Designing a minibinder against a But2 C-terminal domain-containing protein

The target is a ubiquitin 3 binding protein But2 C-terminal domain-containing protein from the leotiomyceta fungi, or possibly one domain of it. Its binding site combines hydrophobic loops and strands with helices bearing both polar and nonpolar side chains.

Target sequence: MLFSTTSLLALAATALASPARRAETVCPAATTLEYAQRVVYAYAQTAPGATYAAFESIPFGVGGKSGACTTVIIPDGTGCQIPVGTTGNGVVQFGTETRQAFSQVTGQYETFPNGTSLIRTNVTLGVRNLVPVPFTFTGEVYLDFNSDCDIYAVRAYAQVPTKVLEQEFQLAGIPIAACTDLPV

Starting minibinder, 91 residues: QRRRFRRRLREAREARKKLEEKKSQYDDFEYLVAKRFVDFAIAYFALRAGGDSATEAFKRVADKINKEDFSQFEKPALIFALAFLEIFLQQ

Folding the sequences together gives this model.
């Protein structure tokens, strides 16, 4: 009688290895690291169109590039969030455009078990590596991956005065979400 | 100091000339973005060298940016890059 206790134990063991466990998996750290490194790689490209192609190869956007990817700049590590993109396509465009203003981007990487990776950046301004301007700032860029390994959020912490950035964006007529009065 | 901004203006104008010499290293979109960044940096440094405060110069450059057609270019990326340059130079 195969419906005996032995068969129930075998079915329970099979159920423990079932697809339901895989449906709750977090994007593996090795995968989030690979794509974090590819962001820095994209900022190093010099061939025509290579920056865009590199950013396009990164899974920005839930379910594809037309999908959601909230991209914000967070000055001084505060709750002030300056939105610079809302879709995967927007992130690709923002990266491709900012590449033209950067002569060098280097990074150190950390991964977290929740499907987030961190790039600790050093960014040198310029017009690509053709015309470097000797000004460097640091940043901490968090890439938040969902269980499908799509990037749904980019949180870019930048070492800049929050009030100056807010004033400059307001002077340019670009909408800015109200900054919270978090500790500076 | 106006002398610091005159030097930055010369550097930006040299960058603009070098961009044209190396134009083949860009696709059309990349070139347009790089050219816009350099042209607006030149305008900013010219205004600062002429005596404008950081706020006055940035507002006037932002007004020029707002008159341009950016249908394929996001203003936030350009403003972000120019704002960082201004902030860093004031430190």
């Amino acid at each position: 009688m195969l419906f005996s206790t032995t068969s129930l134990l075998a079915l329970a063991a099979t159920a423990l290895a079932s697809p339901a466990r895989r449906a709750e998996t977090v994007c593996p750290a090795a995968t989030t690291l690979e794509y974090a490194q590819r962001v820095v790689y994209a900022y190093a490209q010099t061939a025509p169109g290579a920056t865009y192609a590199a950013f396009e190869s990164i899974p920005f956007g839930v379910g594809g590039k037309s999908g959601a990817c909230t991209t914000v700049i967070i000055p001084d590590g505060t709750g002030c969030q300056i939105p610079v993109g809302t879709t995967g396509n927007g992130v690709v465009q923002f990266g491709t455009e900012t590449r033209q203003a950067f002569s060098q981007v280097t990074g150190q990487y950390e991964t977290f078990p929740n499907g987030t990776s961190l790039i600790r950046t050093n960014v040198t301004l310029g017009v690509r590596n053709l015309v470097p301007v000797p000004f460097t700032f640091t940043g901490e860029v968090y890439l938040d991956f969902n269980s499908d390994c799509d990037i749904y959020a980019v949180r870019a912490y930048a070492q800049v005065p929050t009030k100056v950035l807010e004033q400059e964006f307001q002077l340019a007529g670009i909408p800015i979400a109200a900054c919270t009065d978090l500790p500076v | 100091q106006r002398r610091r901004f005159r030097r930055r203006l010369r550097e930006a104008r040299e960058a603009r000339k070098k961009l044209e010499e190396k134009k083949s290293q860009y696709d059309d979109f990349e070139y347009l973005v790089a050219k816009r960044f350099v042209d607006f940096a030149i305008a900013y440094f010219a205004l600062r060298a002429g005596g404008d405060s950081a706020t006055e110069a940035f507002k006037r450059v932002a007004d020029k940016i707002n008159k341009e057609d950016f249908s394929q270019f996001e203003k936030p990326a350009l403003i972000f890059a120019l704002a960082f340059l201004e902030i860093f130079l004031q430190q």

Every structure and outcome here comes from computation, not from an experiment. All mutations are in the binder, and each design is made from, and compared with, the best design so far.

1. Q: Asp27 hydrogen-bonds to the backbone of target Gly49, and Ala62 rests on target Ala172. Suppose tyrosine were put in place of Asp27 and valine in place of Ala62. What would happen to binding?
A: It is predicted to weaken. Tyr27 lies against target Pro48 and Gly49 without the hydrogen bond, and Val62 adds target Leu171. The lost bond may outweigh the added packing.

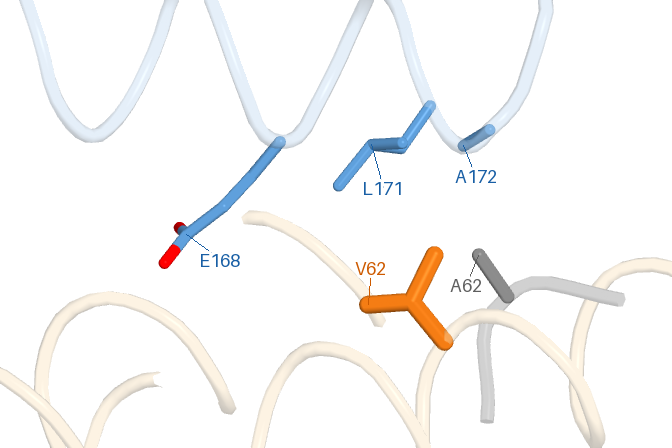
Valine in place of Ala62 near target Leu171 and Ala172, with the old side chain gray, the new one orange and target residues blue. The close-ups each come from a single predicted structure, whose polar contacts are dashed; the discussion ignores those that don't recur across predictions.

2. Q: Ala34 grazes target Gln100 and Val127, while Pro76 meets target Val84 and Ile174. How does predicted affinity change with isoleucine in place of Ala34 and arginine in place of Pro76?
A: Predicted affinity rises, and both mutations are kept. Ile34 packs against target Gln100 and Arg128; Arg76 retains target Ile174 and hydrogen-bonds to the backbone of target Pro83. Either the filled space or the new bond could be responsible.

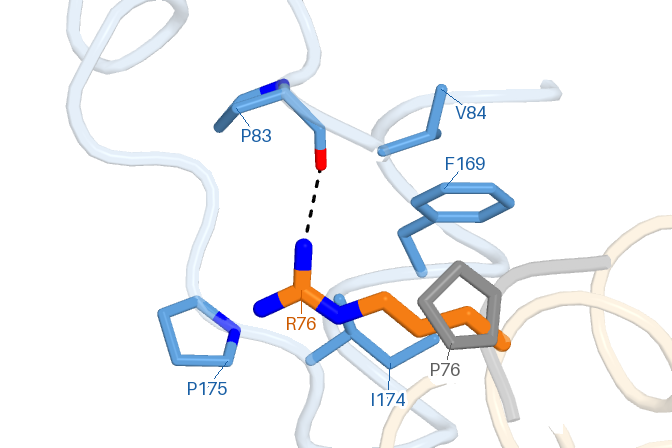
Arginine in place of Pro76, with target Pro83, Val84 and Ile174.

3. Q: Glu30 touches target Pro48 and Gln100 and hydrogen-bonds to the backbone of target Gly49; Glu74 sits against the like-charged target Glu97. Is histidine in place of Glu30, with arginine in place of Glu74, predicted to strengthen or weaken binding?
A: It is predicted to weaken it greatly. The binder can no longer be placed reliably, so its new contacts are unknown. Losing Glu30's anchoring bond is one possible cause.

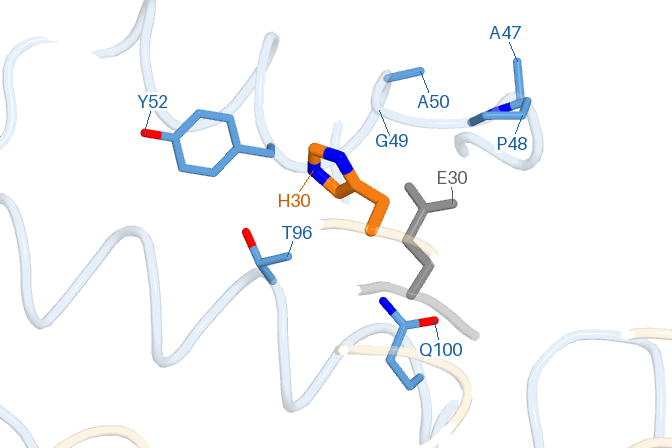
Histidine in place of Glu30, with target Pro48, Gly49 and Gln100.

4. Q: Ser24 skims target Pro48, and Phe84 lies on target Phe137 and Val160. Is glycine in place of Ser24, with leucine in place of Phe84, worth pursuing?
A: Yes, it is predicted to bind better, and both carry forward. Gly24 stays marginal, while Leu84 holds the old contacts and adds target Leu125. Leucine may fit this hydrophobic patch better, though its effect is not isolated.

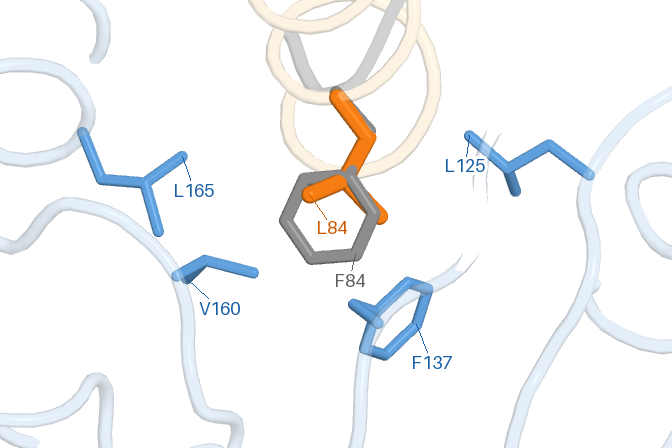
Leucine in place of Phe84, with target Leu125, Phe137 and Val160.

5. Q: Glu30 engages target Pro48, Gly49 and Gln100, and Leu85 brushes target Leu125. Could aspartate in place of Glu30 and methionine in place of Leu85 cost the binder some grip?
A: Yes, the modelled grip loosens. Asp30 hydrogen-bonds to target Gln100 and forms a salt bridge with target Arg128; Met85 only grazes target Val133. The shorter acid gives up target Pro48 and Gly49, which may matter more than its new bonds.

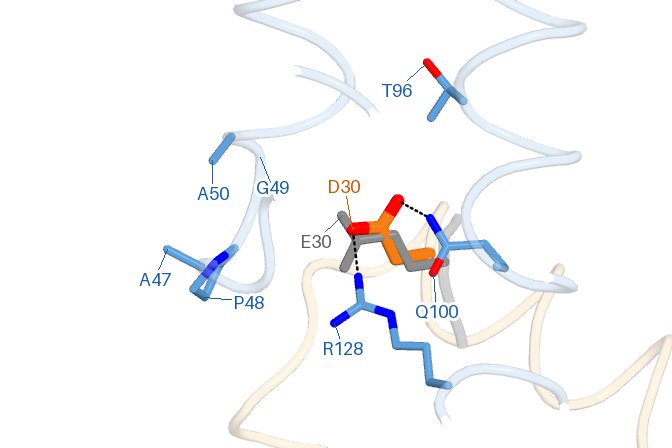
Aspartate in place of Glu30, with target Gly49, Gln100 and Arg128.

6. Q: Phe58 leans on target Glu168, and Gln91 has no lasting contact. Suppose glycine were put in place of Phe58 and phenylalanine in place of Gln91. What would happen?
A: Predicted binding changes little, and neither is kept. Gly58 hardly reaches target Glu168, and Phe91 finds no steady partner. The ring at 58 seems dispensable, although contacts gained by the binder's first helix may mask a cost.

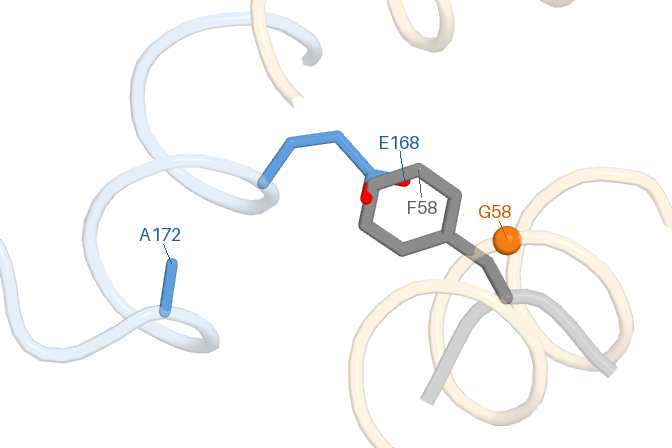
Glycine in place of Phe58, with target Glu168 and Ala172.

7. Q: Ile87 touches target Pro161 and Val164, while Gln91 remains unengaged. How does predicted affinity change with glutamate in place of Ile87 and valine in place of Gln91?
A: Predicted affinity holds steady, and the best design so far stands. Glu87 retains only target Pro161, and Val91 stays free. Position 87 may be exposed enough to tolerate a charge.

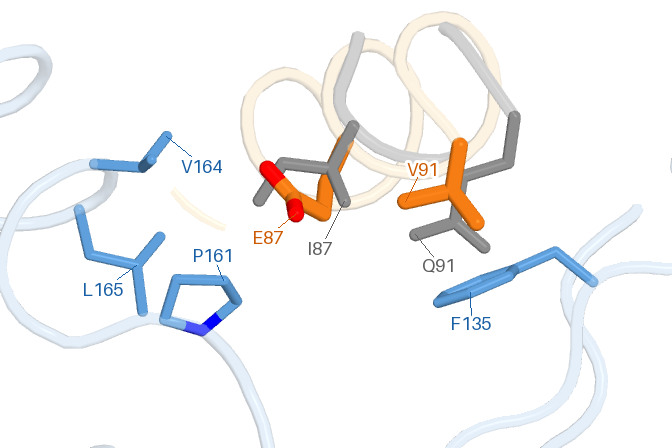
Glutamate in place of Ile87 and valine in place of Gln91, with target Phe135, Pro161 and Val164.

8. Q: Val38 just reaches target Val127, and Ala83 meets target Glu168. Is isoleucine in place of Val38, with tyrosine in place of Ala83, predicted to strengthen or weaken binding?
A: It is predicted to strengthen it, and both are kept. Ile38 settles onto target Val127, and Tyr83 spans target Leu165 and Glu168. The larger side chains plausibly fill space that was left open.

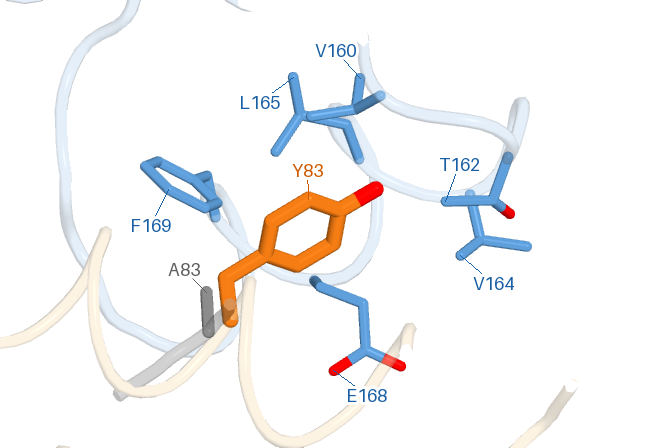
Tyrosine in place of Ala83, with target Leu165 and Glu168.

9. Q: Ala15 nestles against target Leu130 and Val131, and Asp27 bonds to the backbone of target Gly49. Is phenylalanine in place of Ala15, with histidine in place of Asp27, worth pursuing?
A: No, it is predicted to bind far worse. Phe15 meets target Arg128 and Leu130, and His27 trades the hydrogen bond for contact with target Tyr52. Binder Glu30 and Phe37 also lose contacts, suggesting that the added bulk displaces the binder.

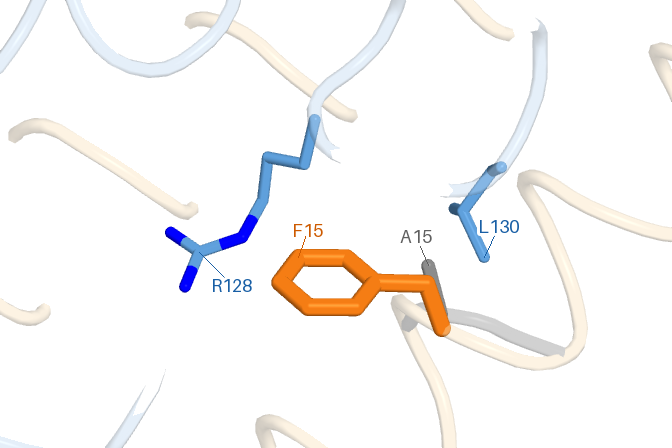
Phenylalanine in place of Ala15, with target Arg128 and Leu130 and the old binder laid onto the new pose.

10. Q: Phe37 covers target Gln100, Ala101 and Val127, and Phe73 lies along target Pro83 to Thr86. Could histidine in place of Phe37 and glutamine in place of Phe73 cost some grip?
A: Yes, the predicted grip loosens. His37 keeps those partners and adds a hydrogen bond to the backbone of target Glu97, but Gln73 moves to target Gly90 and Gln93. Lost ring packing at 73 is a likely contributor.

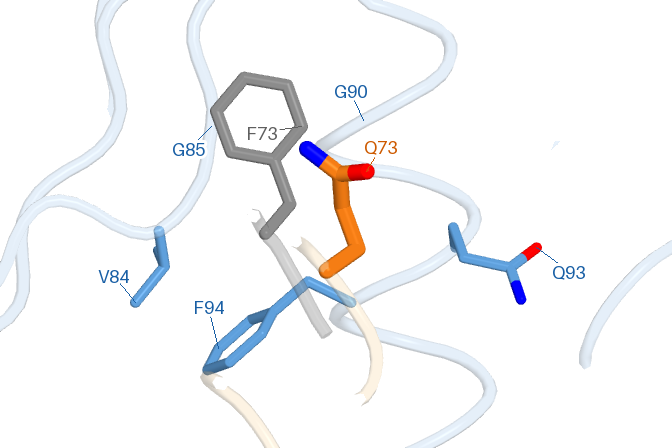
Glutamine in place of Phe73, with target Val84, Gly90 and Gln93 and the old binder laid onto the new pose.

11. Q: Glu11 touches target Pro132, and Leu84 rests on target Phe137 and Val160. Suppose glutamine were put in place of Glu11 and arginine in place of Leu84. What would happen?
A: Binding would be expected to weaken. Gln11 keeps its contact, while Arg84 retains only target Phe137. Pushing a charge into a hydrophobic patch is the probable cost.

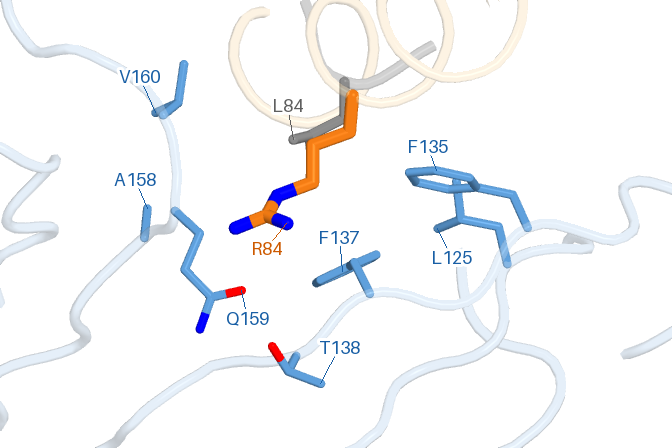
Arginine in place of Leu84, with target Leu125, Phe137 and Val160.

12. Q: Phe29 lies on target Thr96 and Glu97, and Glu30 holds target Pro48, Gly49 and Gln100. How does predicted affinity change with asparagine in place of Phe29 and proline in place of Glu30?
A: Predicted affinity falls sharply, and no trustworthy bound arrangement emerges. Proline cannot supply glutamate's hydrogen bond and may distort the helix, while asparagine offers less packing surface, but these reasons remain inferences.

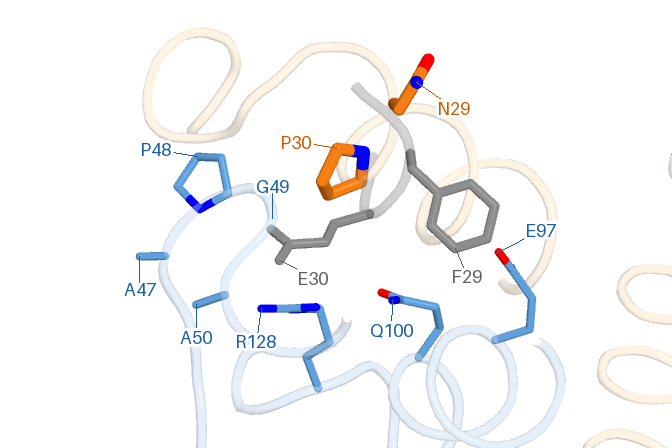
Asparagine in place of Phe29 and proline in place of Glu30, with target Gly49, Glu97 and Gln100.

13. Q: Val33 meets target Glu97 and Gln100, and Phe88 covers target Val133, Pro134 and Phe135. Is arginine in place of Val33, with glutamate in place of Phe88, predicted to strengthen or weaken binding?
A: It is predicted to weaken it severely. Arg33 keeps its partners and adds a salt bridge to target Glu97, but Glu88 touches only target Phe135. An acid on this hydrophobic loop probably costs more than the bridge repays.

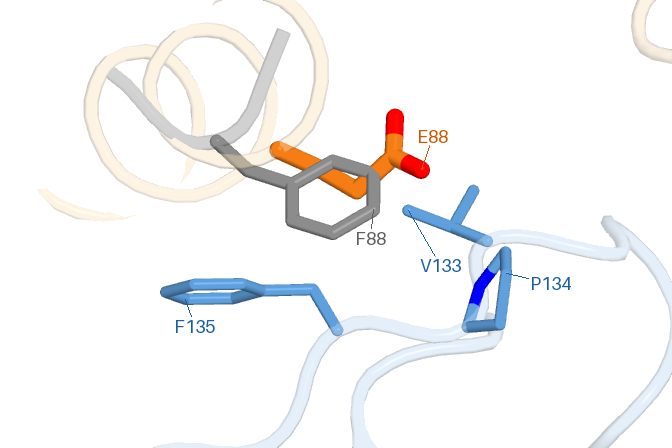
Glutamate in place of Phe88, with target Val133, Pro134 and Phe135.

14. Q: Ile87 touches target Pro161, and Phe88 covers target Val133 to Phe135. Is leucine in place of Ile87, with tyrosine in place of Phe88, worth pursuing?
A: Yes, computed binding improves, and this becomes the best design so far. Leu87 reaches target Phe135 and Val160 as well as Pro161, while Tyr88 preserves the ring's contacts. Leucine's different branching may fit better, though either mutation could contribute.

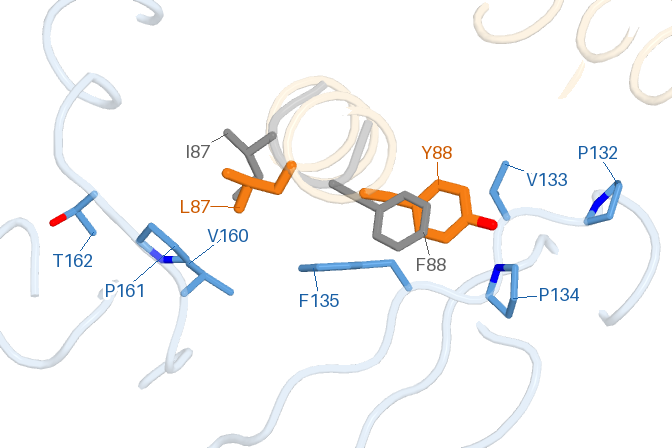
Leucine in place of Ile87 and tyrosine in place of Phe88, with target Val133, Phe135, Val160 and Pro161.

15. Q: Tyr26 leans on target Arg128, and Ile79 sits against target Phe169 and Ala172. Could tryptophan in place of both Tyr26 and Ile79 cost some grip?
A: Yes, the modelled grip loosens greatly. Trp26 adds target Leu130, and Trp79 swaps target Ala172 for Ile174, which binder Asn66 and Lys75 no longer touch. The large ring at 79 may crowd out its neighbours.

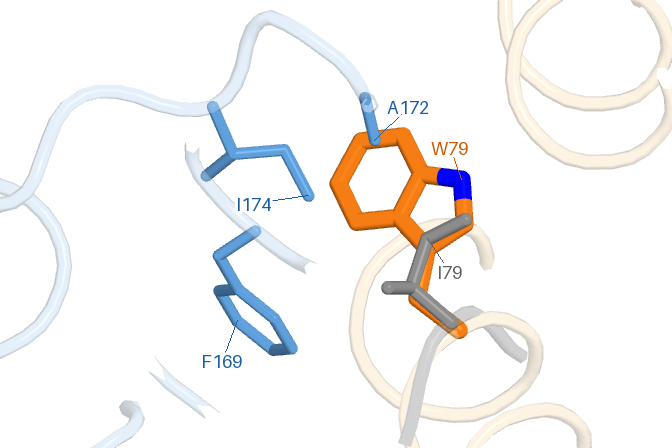
Tryptophan in place of Ile79, with target Phe169, Ala172 and Ile174.

16. Q: Arg8 brushes target Pro132 and Val133, and Phe73 lines target Pro83 to Thr86. Suppose aspartate were put in place of Arg8 and threonine in place of Phe73. What would happen?
A: Predicted binding weakens. Asp8 makes no lasting contact, and Thr73 shifts to target Gln93 and Phe94. As with glutamine, leaving the stretch that the ring covered may explain the loss.

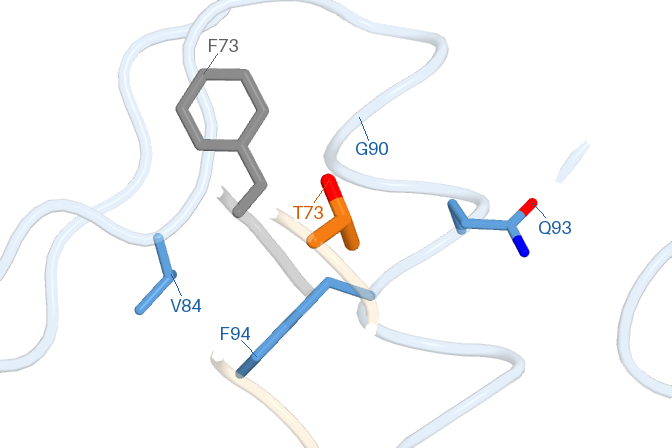
Threonine in place of Phe73, with target Val84, Gln93 and Phe94 and the old binder laid onto the new pose.

17. Q: Phe73 lines that same stretch; Tyr83 touches target Val164, Leu165 and Glu168 and now hydrogen-bonds to the backbone of target Pro161. How does predicted affinity change with glutamine in place of Phe73 and tryptophan in place of Tyr83?
A: Predicted affinity falls. Gln73 moves to target Gln93 and Phe94, and Trp83 meets target Val160, Leu165 and Glu168 without the hydrogen bond. Either change could be responsible.

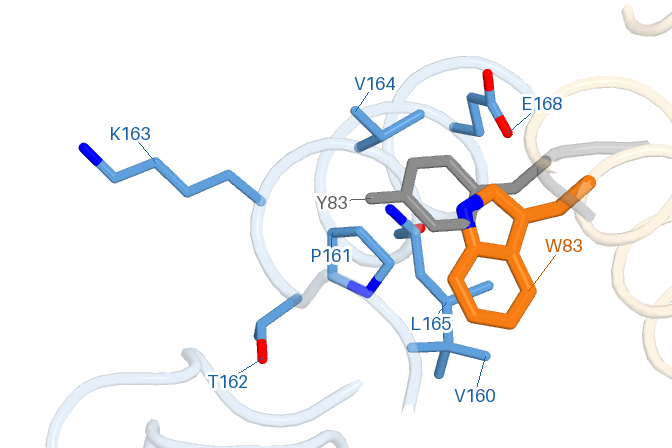
Tryptophan in place of Tyr83, with target Val160, Pro161, Leu165 and Glu168.

18. Q: Phe80 sits among target Ile73, Pro75, Ile82, Val160 and Leu165, and Tyr83 bonds to target Pro161. Is leucine in place of Phe80, with phenylalanine in place of Tyr83, predicted to strengthen or weaken binding?
A: It is predicted to weaken it. Leu80 reaches only target Ile73, Leu165 and Phe169, and Phe83 touches target Val160, Val164 and Leu165 but has no hydroxyl to bond with. An underfilled pocket and the missing bond may both matter.

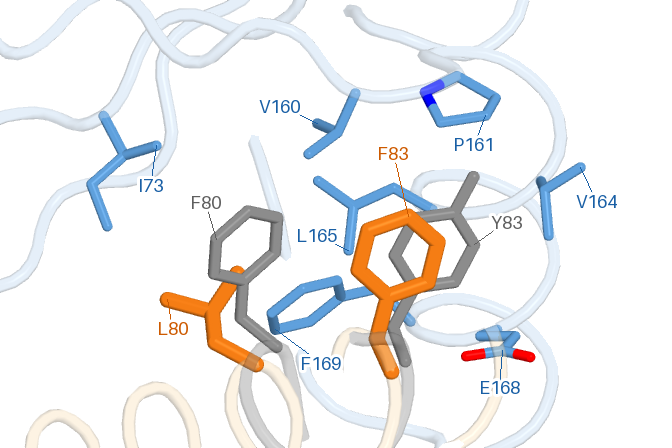
Leucine in place of Phe80 and phenylalanine in place of Tyr83, with target Ile73, Pro161, Leu165 and Phe169.

The best design overall is design 14, which is predicted to bind far better than the start, with a confidently modelled interface. It carries Gly24, Ile34, Ile38, Arg76, Tyr83, Leu84, Leu87 and Tyr88.

Final sequence: QRRRFRRRLREAREARKKLEEKKGQYDDFEYLVIKRFIDFAIAYFALRAGGDSATEAFKRVADKINKEDFSQFEKRALIFALYLLELYLQQ

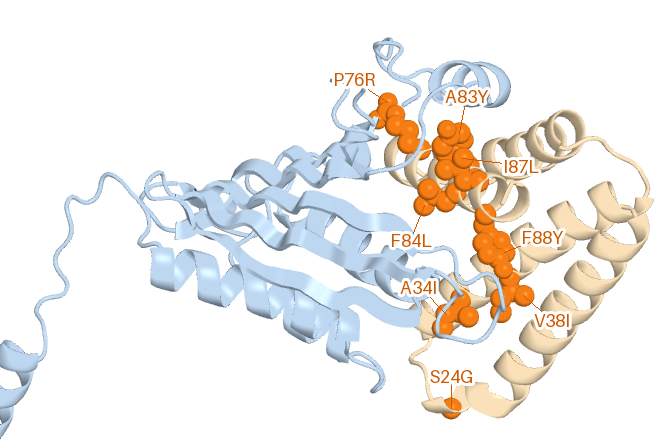
The final complex, with the target pale blue, the binder pale orange and side chains that differ from the start as orange spheres.

Because the mutations come in pairs, preferences at single positions are inferences. The predictions favor a broad hydrophobic face on the binder's fourth helix: Phe73 along target Pro83 to Thr86, Ile79 against target Phe169, Phe80 in the pocket by target Ile73, leucines at 84 and 87 around target Phe135, and an aromatic ring at 88. Binder Arg76 and Tyr83 add hydrogen bonds to the target backbone. Elsewhere, the predictions favor Asp27 and Glu30 at the backbone of target Gly49, isoleucines at 34 and 38 beside target Val127, and a small residue at 15.

They disfavor charges at binder positions 84 and 88, polar replacements for Phe73, bulky rings at 15, 27 and 79, and every replacement tried for Glu30 or Tyr83. Designs that gain a salt bridge while giving up hydrophobic packing or a backbone hydrogen bond are predicted to bind worse.